User: The target is an alphaproteobacterial transglycosylase SLT domain-containing protein, possibly just one domain of it. The starting design is a 64-residue minibinder.

Target: MSRFIWATALAVLLASCGARYQPPHNMDDACSIATERPKYMRAFKAAERKWGVPVHVQMATIYHESSFRGNARTPFRYVLGILPVGRQSSAYGYSQALDGTWDDYRAATGKRRARRDRMDDAADFIGWYMTKSRDRNGIALTDARNQYLAYHEGHSGYARGSHNAKSWLLRTSGNVESRSAMYARQLASCSR

Starting binder: MSREDRRKLIRLMREQLERKARGISSDDPESIKVQEELYDSMELYAASQGSQVLFNALWRIYLR

Predicted starting complex, target first:
Amino acid sequence: MSRFIWATALAVLLASCGARYQPPHNMDDACSIATERPKYMRAFKAAERKWGVPVHVQMATIYHESSFRGNARTPFRYVLGILPVGRQSSAYGYSQALDGTWDDYRAATGKRRARRDRMDDAADFIGWYMTKSRDRNGIALTDARNQYLAYHEGHSGYARGSHNAKSWLLRTSGNVESRSAMYARQLASCSR
Amino acid sequence: MSREDRRKLIRLMREQLERKARGISSDDPESIKVQEELYDSMELYAASQGSQVLFNALWRIYLR
């Protein structure tokens, strides 16, 4: 009995490794990500060509939003060791786009089948969203800090300055900027 | 991380969830105070576990 339970548990653990949604092993190294996940890099480069948002800005945003996990919602198991939690918002997938914002993206681009748990669609969404932030709020596509502030607070919230009173959010945006700069330097070193 | 620090973290997590459930604006000054304290408490906890991924996950749950 215990041998079958162990064998079944091991098989379930191996299958549930969920290679489909496992994040890259070294998310602090853009070159490692690029080697391990060539499909991610193709998605980021396609969105960069289409929208102009640099690959390293997209990567830093996705790192912060989902840690490169396509099915990101709540890491329920880890948090339940401390507190019971429910789903707090409709944020989902690589980009953590809300249901309403995702619907707007699909309507605006005609990409009716776009999915938040596909990296090519998530990268395209980020490109679309950030070019709107540039057009509405004058934020450069290379400005990872302010692009993230507008991403979090929305175009109207950013325009009102809703982020300015939230020191924690200003620190978060600084972390996104720092990671974006780190990825840019790393990609330059391995893309030569 | 001290026993008191863990109790503060849990209290702030509960308060944040309750304010969201009641529909209190995240821009409200008292909400921002809770957000600031929660961010700091979550950062301390994640650092004690050596995991930025843990911090990002907690941030998604409580501060998004």
């Amino acid at each position: 009995m215990s041998r079958f339970i162990w064998a079944t548990a091991l098989a379930v653990l191996l299958a549930s490794c969920g290679a489909r949604y496992q994040p890259p092993h070294n998310m602090d190294d853009a070159c490692s990500i690029a080697t391990e996940r060539p499909k991610y890099m193709r998605a980021f480069k396609a969105a960069e060509r289409k929208w102009g948002v640099p690959v390293h800005v997209q990567m830093a945003t996705i790192y912060h939003e989902s840690s490169f996990r396509g099915n990101a919602r709540t890491p329920f198991r880890y948090v339940l060791g401390i507190l019971p939690v429910g789903r707090q918002s409709s944020a989902y997938g690589y980009s953590q786009a809300l249901d309403g914002t995702w619907d707007d993206y699909r309507a605006a681009t005609g990409k009716r089948r776009a999915r938040r748990d596909r990296m090519d669609d998530a990268a395209d969404f980020i490109g679309w969203y950030m070019t709107k932030s540039r057009d509405r709020n004058g934020i450069a596509l290379t400005d990872a800090r302010n692009q993230y502030l507008a991403y979090h607070e929305g175009h109207s919230g950013y325009a009102r300055g809703s982020h300015n009173a939230k020191s924690w959010l200003l620190r978060t945006s600084g972390n996104v900027e720092s990671r974006s700069a780190m990825y840019a330097r790393q990609l330059a070193s391995c893309s030569r | 991380m001290s026993r008191e620090d863990r109790r503060k973290l849990i209290r702030l997590m509960r308060e944040q969830l309750e304010r969201k459930a009641r529909g209190i604006s995240s821009d409200d000054p008292e909400s921002i105070k809770v957000q600031e304290e929660l961010y700091d408490s979550m950062e301390l906890y994640a650092a004690s576990q050596g995991s930025q991924v843990l911090f990002n996950a907690l941030w998604r749950i409580y501060l998004r």

What is the site like?

Reply: It includes a hydrophobic stretch around target Leu83, a region around Glu65, and a helical face bearing Trp168 and Arg171. All structures and binding effects here come from computational prediction, not measurement. Each design edits the best binder so far, called the reference.

User: Would Asp40Asn/Tyr62Phe bind any differently from the start?

Reply: Yes, more strongly in the prediction, so it becomes the reference. On binder helix 2, Asn40 replaces a salt bridge to target Arg171 with a hydrogen bond. On helix 3, Phe62 moves from target Val85 to Val79 and Leu83. Shedding the hydroxyl may suit those greasy neighbours, though neither edit is tested alone.

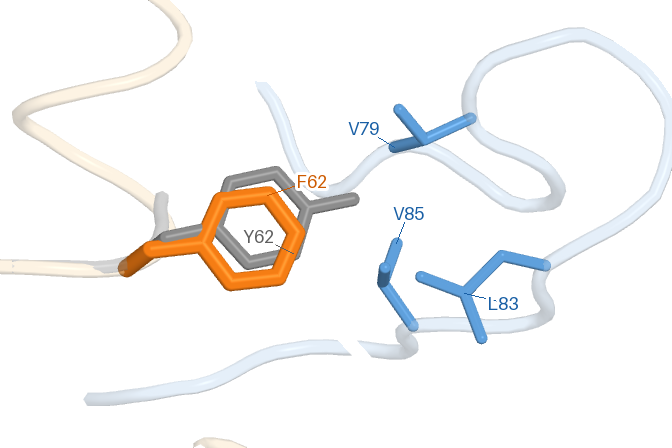
Tyr62Phe, with the old side chain gray, the new one orange, and target Val79, Leu83 and Val85 blue. These views use one predicted model apiece and draw its polar contacts as dashes; only those that persist from model to model count as bonds in the text.

User: I'm worried Leu17Ser/Tyr39Leu might wreck binding. Should I be?

Reply: Yes, predicted binding worsens sharply, with no reliable placement of the binder. In the reference, Leu17 on helix 1 rests against target Leu83, Val85 and Gln88, while Tyr39 lies against target Trp168 and Arg171. The smaller replacements probably cover less of both surfaces.

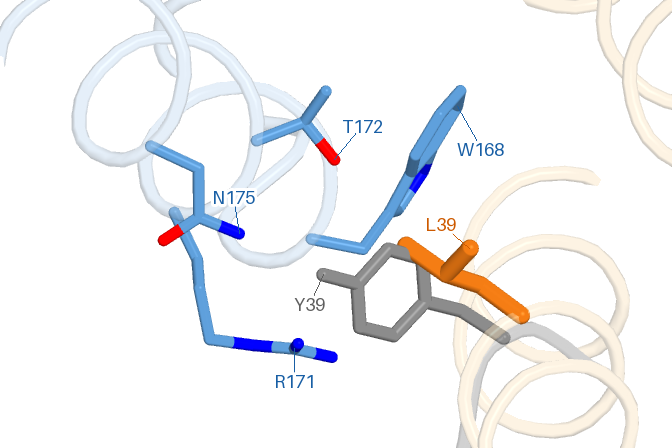
Tyr39Leu beside target Trp168, Arg171, Thr172 and Asn175.

User: Does Leu9Ile/Lys20Gln/Asn40Arg/Arg64Glu cost us anything?

Reply: Yes, much of the predicted binding, and the model cannot settle on a complex. Binder Leu9 normally touches target Leu80, and Lys20 only grazes Gln88. Charge is a plausible culprit: Arg40 would face target Arg171, and Glu64 would turn the binder tail's salt bridge with target Glu65 into repulsion.

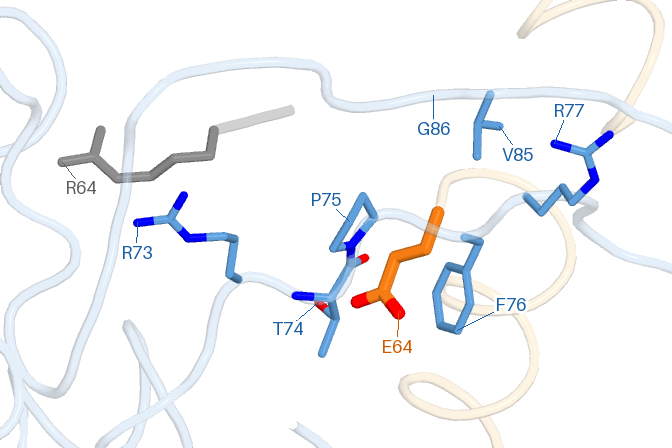
Arg64Glu, overlaid on the reference pose, near target Arg73, Thr74, Pro75 and Phe76.

User: Say whether Tyr45Trp/Arg60Ser raises binding.

Reply: It doesn't; predicted binding falls steeply. Binder residue 45 leaves target Leu80 for Trp6 and Ala9. Ser60 hydrogen-bonds to target Gln96 but gives up arginine's packing against Glu65, Ser66 and Gln96. The binder shifts, and helix 1 loses contacts with target Ile82 and Leu83, which may outweigh the new bonds.

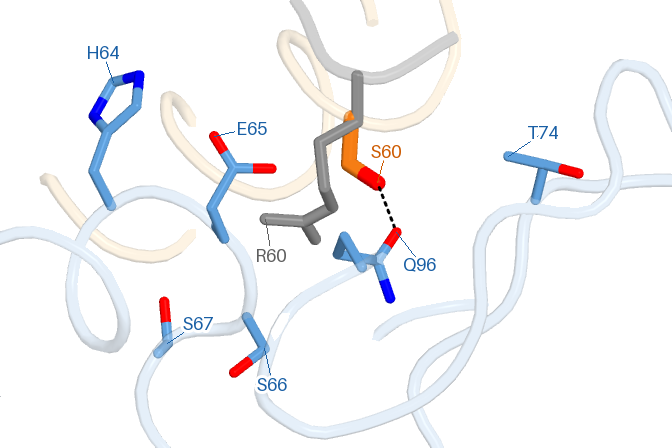
Arg60Ser with target Glu65, Ser66 and Gln96.

User: Does Leu17Ile/Gln35Arg/Glu36Met/Leu63Phe help or hurt?

Reply: It hurts predicted binding badly, leaving no trustworthy arrangement. Besides reshaping binder residue 17, it alters Gln35, Glu36 and Leu63, which all surround target Trp168. Methionine also cannot replace Glu36's salt bridge to target Arg171. The blame can't be divided.

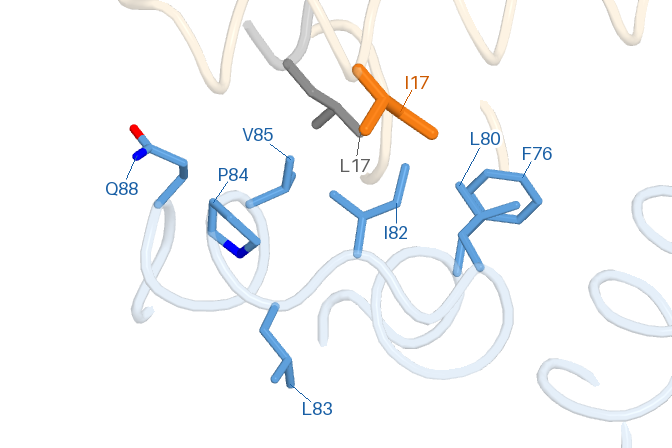
Leu17Ile near target Leu83, Val85 and Gln88.

User: Would Leu17Phe/Glu36Asp change binding?

Reply: Yes, it is predicted to weaken. Phe17 keeps target Gln88 but loses Leu83 and Val85. Asp36 hydrogen-bonds to target Ser167 and the Trp168 backbone, yet seems too short to pack on Trp168 or reach Arg171, which pairs with binder Glu43 instead.

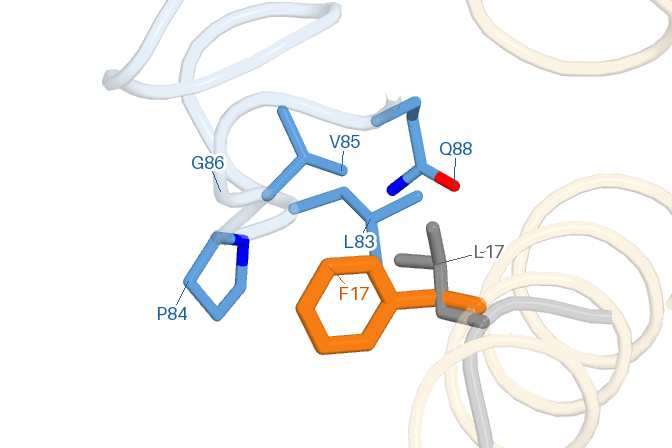
Leu17Phe with target Leu83, Val85 and Gln88.

User: Should I worry about Asn40Asp/Ala57Glu?

Reply: No, it should enhance binding, according to the model, and both edits enter the reference. Asp40 restores the salt bridge to target Arg171. Glu57 gives up alanine's contact with target Phe76 and just brushes Ser67 and Arg69. Elsewhere, binder Asn56 gains a hydrogen bond to target Tyr63, and Glu36 one to Ser167. Which change matters is unclear.

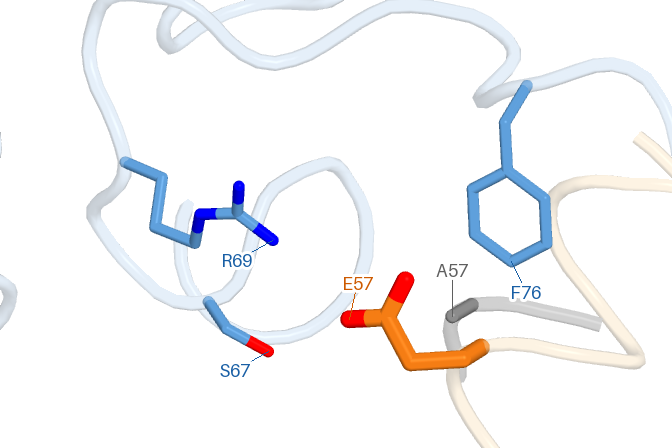
Ala57Glu near target Ser67, Arg69 and Phe76.

User: Is there a cost to Gln35Tyr/Glu36Trp?

Reply: A large one in predicted binding, with no dependable docking. Both original residues hydrogen-bond to target Trp168 and pack against it, and Glu36 also pairs with Arg171. Bulky rings probably crowd this spot while removing the charge.

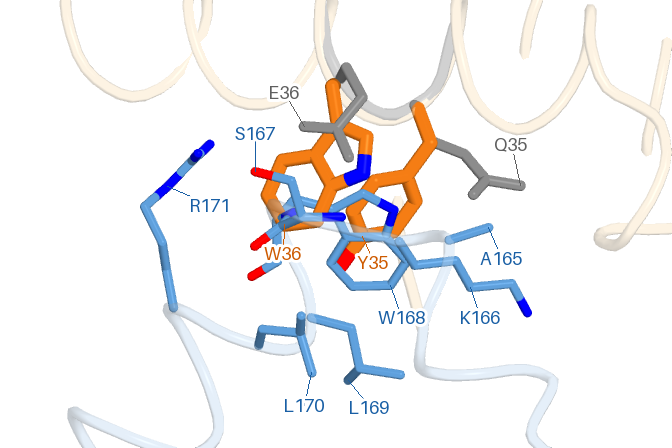
Gln35Tyr/Glu36Trp, overlaid on the reference pose, near target Ser167, Trp168 and Arg171.

User: Tell me whether Ser26Glu/Asp40Asn/Leu44Ala/Trp59Phe raises binding.

Reply: It does in the prediction, making this the reference. Phe59 keeps tryptophan's packing against target His64, His152, Trp168 and Thr172, but loses Tyr148 and the hydrogen bond to Thr172. The smaller ring may let helix 3 settle, since binder Gln52 gains contact with target Tyr63, and Asn56 bonds to Ser67. Binder residue 26 still only skims target Lys166, and 44 has no lasting contact. Asn40 again hydrogen-bonds to target Arg171; with improved designs carrying the swap in both directions, neither Asn nor Asp is clearly preferred.

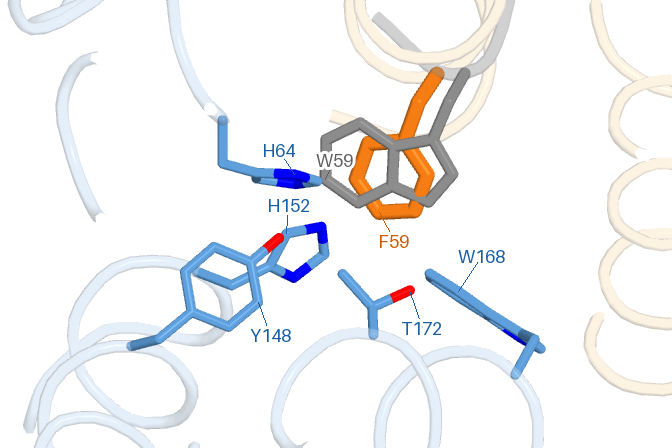
Trp59Phe among target His64, Tyr148, His152, Trp168 and Thr172.

User: Tyr39Ala/Arg60Glu: help or hurt?

Reply: The prediction says it hurts greatly, and offers no credible complex. Alanine removes a ring that packs on target Trp168 and Arg171 and hydrogen-bonds to Thr172. Binder Arg60 sits near the like-charged target Arg69, so reversing it looks attractive, but it also bonds to the target's Arg73 backbone and packs on Gln96.

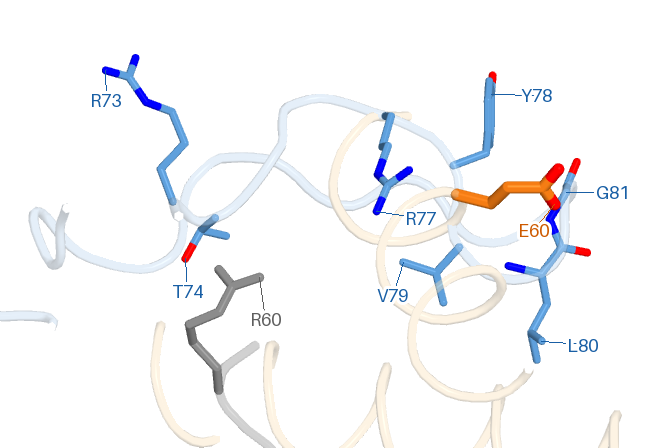
Arg60Glu, overlaid on the reference pose, near target Arg73, Thr74 and Arg77.

User: Would Leu9Val/Gln52Val bind any differently from the reference?

Reply: Yes, far more weakly in the model, which cannot place it with confidence. Binder Leu9 normally meets target Leu80, and Gln52 meets Tyr63. Valine is shorter and less suited to helices, so both reach and helix stability may suffer.

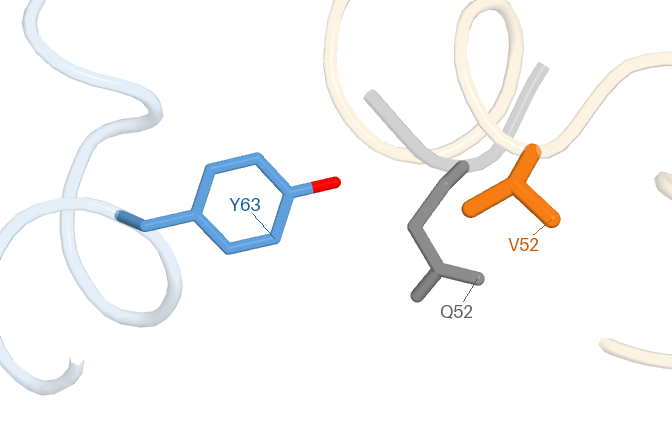
Gln52Val, overlaid on the reference pose, beside target Tyr63.

User: Could Leu17Phe/Glu36Gln/Arg60Lys/Phe62Leu wreck binding?

Reply: Yes, predicted binding drops heavily and the binder's position becomes uncertain. Gln36 cannot form a salt bridge with target Arg171, Lys60 lacks arginine's broad bonding group, and Leu62 offers target Val79 and Leu83 less surface. Phe17 also alters the contact with target Gln88. Modest changes may add up.

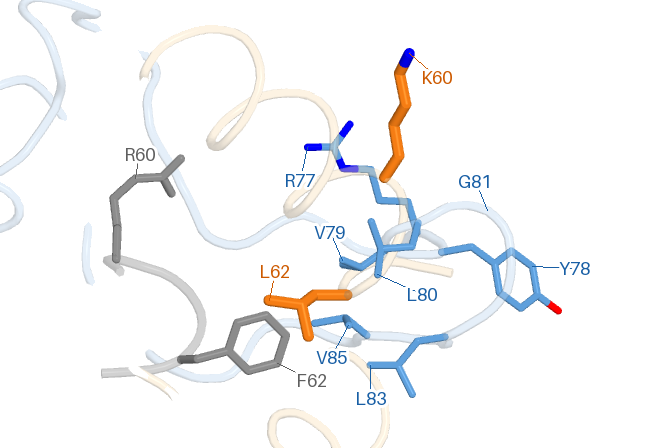
Arg60Lys/Phe62Leu, overlaid on the reference pose, near target Val79, Leu83 and Val85.

User: Do we give anything up with Tyr45Phe/Asn56Ile/Ile61Thr/Phe62Tyr?

Reply: Yes, a great deal of predicted binding, with no convincing fit. Ile56 cannot make asparagine's hydrogen bonds to target Ser67 and the Tyr63 backbone. Thr61 and Tyr62 bring hydroxyls to greasy contacts with target Pro75, Val79 and Leu83, while Phe45 removes one near Leu80. The starting binder docks with Tyr62, so that edit alone is an unlikely explanation.

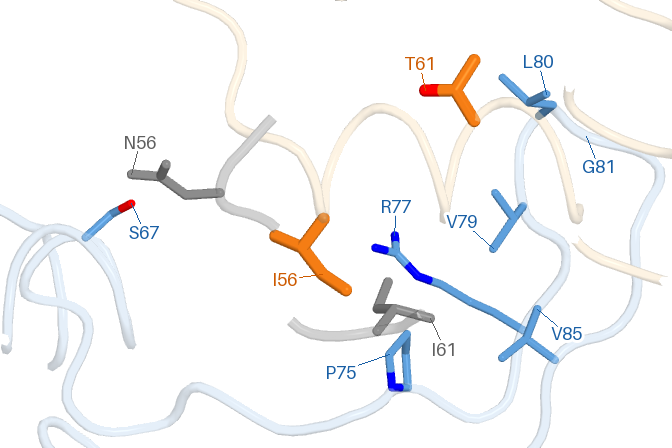
Asn56Ile/Ile61Thr, overlaid on the reference pose, near target Ser67 and Pro75.

User: Say whether Arg14Leu/Asp27Lys improves binding.

Reply: It doesn't; it lowers predicted binding greatly. Leu14 loses arginine's contact with target Leu83. In the binder's loop, Asp27 forms salt bridges with target Arg160 and Lys166 despite nearby Glu153, whereas Lys27 faces Arg160 with like charge. Binder Glu26 picks up target Lys166, apparently without compensating.

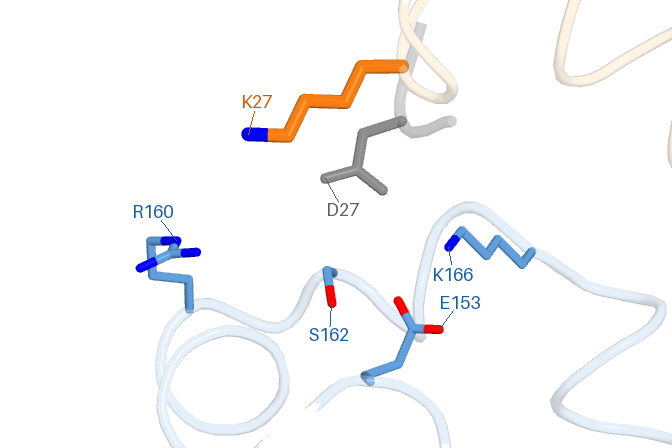
Asp27Lys with target Glu153, Arg160 and Lys166.

User: Does Leu17Met/Asp27Trp/Gln35Asn/Glu57Gln help or hurt?

Reply: It hurts predicted binding severely. Met17 trades target Gln88 for Leu83 and Val85, and binder residue 57 stays out of steady contact. Trp27 swaps its salt bridges for packing on target Ser162 and Ala165, and the shorter Asn35 loses the hydrogen bond to Trp168. As with Lys27, binder Ile32 leaves target Ala165 and Lys166, suggesting that Asp27 anchors this region.

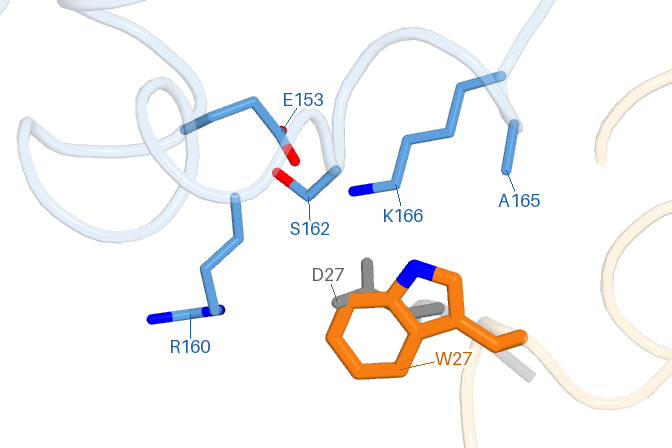
Asp27Trp with target Arg160, Ser162, Ala165 and Lys166.

User: Would Tyr45His/Phe59Leu make any difference?

Reply: Yes, the model expects much weaker binding. His45 lets go of target Leu80, as do binder Arg6 and Leu9. Leu59 loses target His64, His152 and Trp168 and scarcely reaches Thr172, suggesting that this pocket needs a ring to fill it.

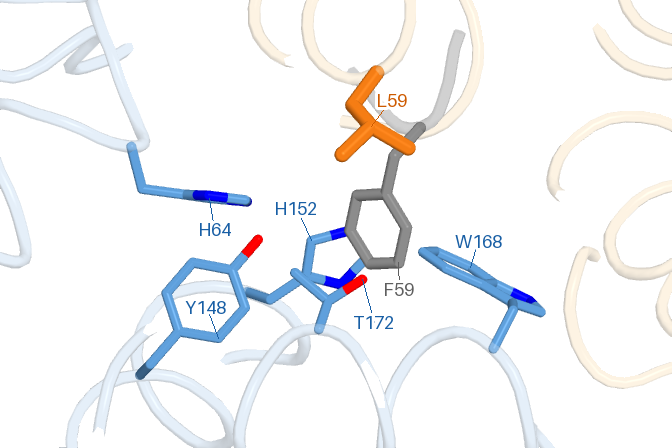
Phe59Leu among target His64, His152, Trp168 and Thr172.

User: Should Val53Ser/Asn56Phe/Phe59Thr/Arg64His worry me?

Reply: Yes, predicted binding is far worse, and the binder shifts. Thr59 leaves the pocket, and Ser53 loses valine's faint contacts. Phe56 replaces hydrogen bonds with packing on target Tyr63 and His64. His64 on the binder hydrogen-bonds to target Glu65 but lacks arginine's salt bridge. These substitutes probably hold helix 3 less firmly.

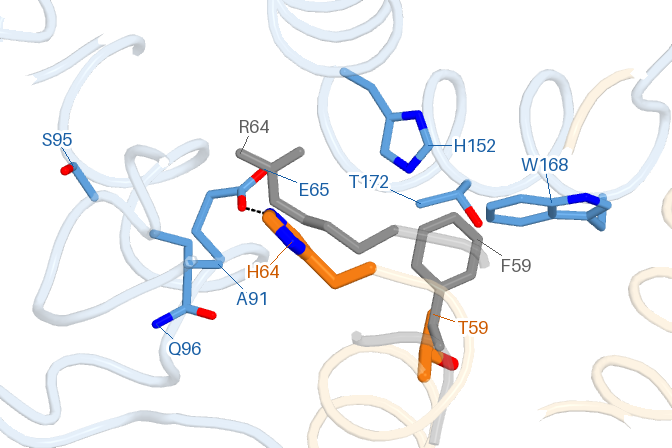
Phe59Thr/Arg64His near target Glu65, Gln96, His152 and Trp168.

User: Which design is best overall?

Reply: The one carrying Ser26Glu/Asp40Asn/Leu44Ala/Ala57Glu/Trp59Phe/Tyr62Phe relative to the start. Its predicted binding is far better, and its interface is modelled with confidence.

Final binder: MSREDRRKLIRLMREQLERKARGISEDDPESIKVQEELYNSMEAYAASQGSQVLFNELFRIFLR

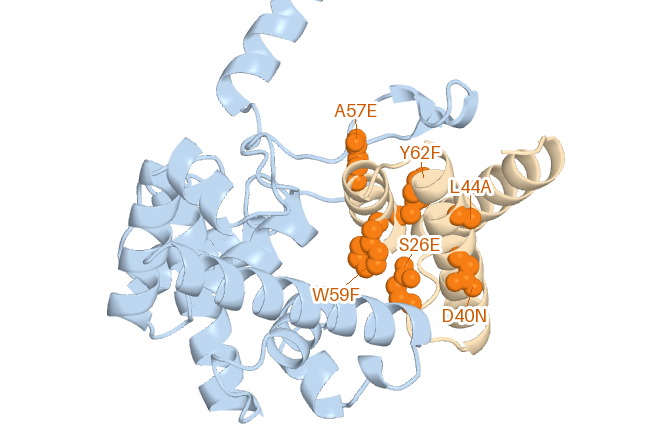
The final complex, with the target pale blue, the binder pale orange, and side chains that differ from the start as orange spheres.

User: So what does this target want from a binder?

Reply: Since the edits come in groups, preferences at single positions are inferences. The predictions favor an aromatic ring at binder 59, filling the pocket by target His152 and Trp168, with Gln35, Glu36, Tyr39 and Leu63 around that tryptophan. They favor Leu9, Met13, Tyr45 and Phe62 covering the target's hydrophobic stretch from Val79 to Leu83, with Arg14 and Leu17 alongside.

They also favor matched polar groups: binder Asp27 for target Arg160 and Lys166, Glu36 and either Asn40 or Asp40 for Arg171, Asn56 for Tyr63 and Ser67, Arg60 for Gln96, and Arg64 for Glu65. What they suggest avoiding is reversing those charges, putting bulky rings at binder 35 and 36, or dropping the aromatic rings at 39 and 59.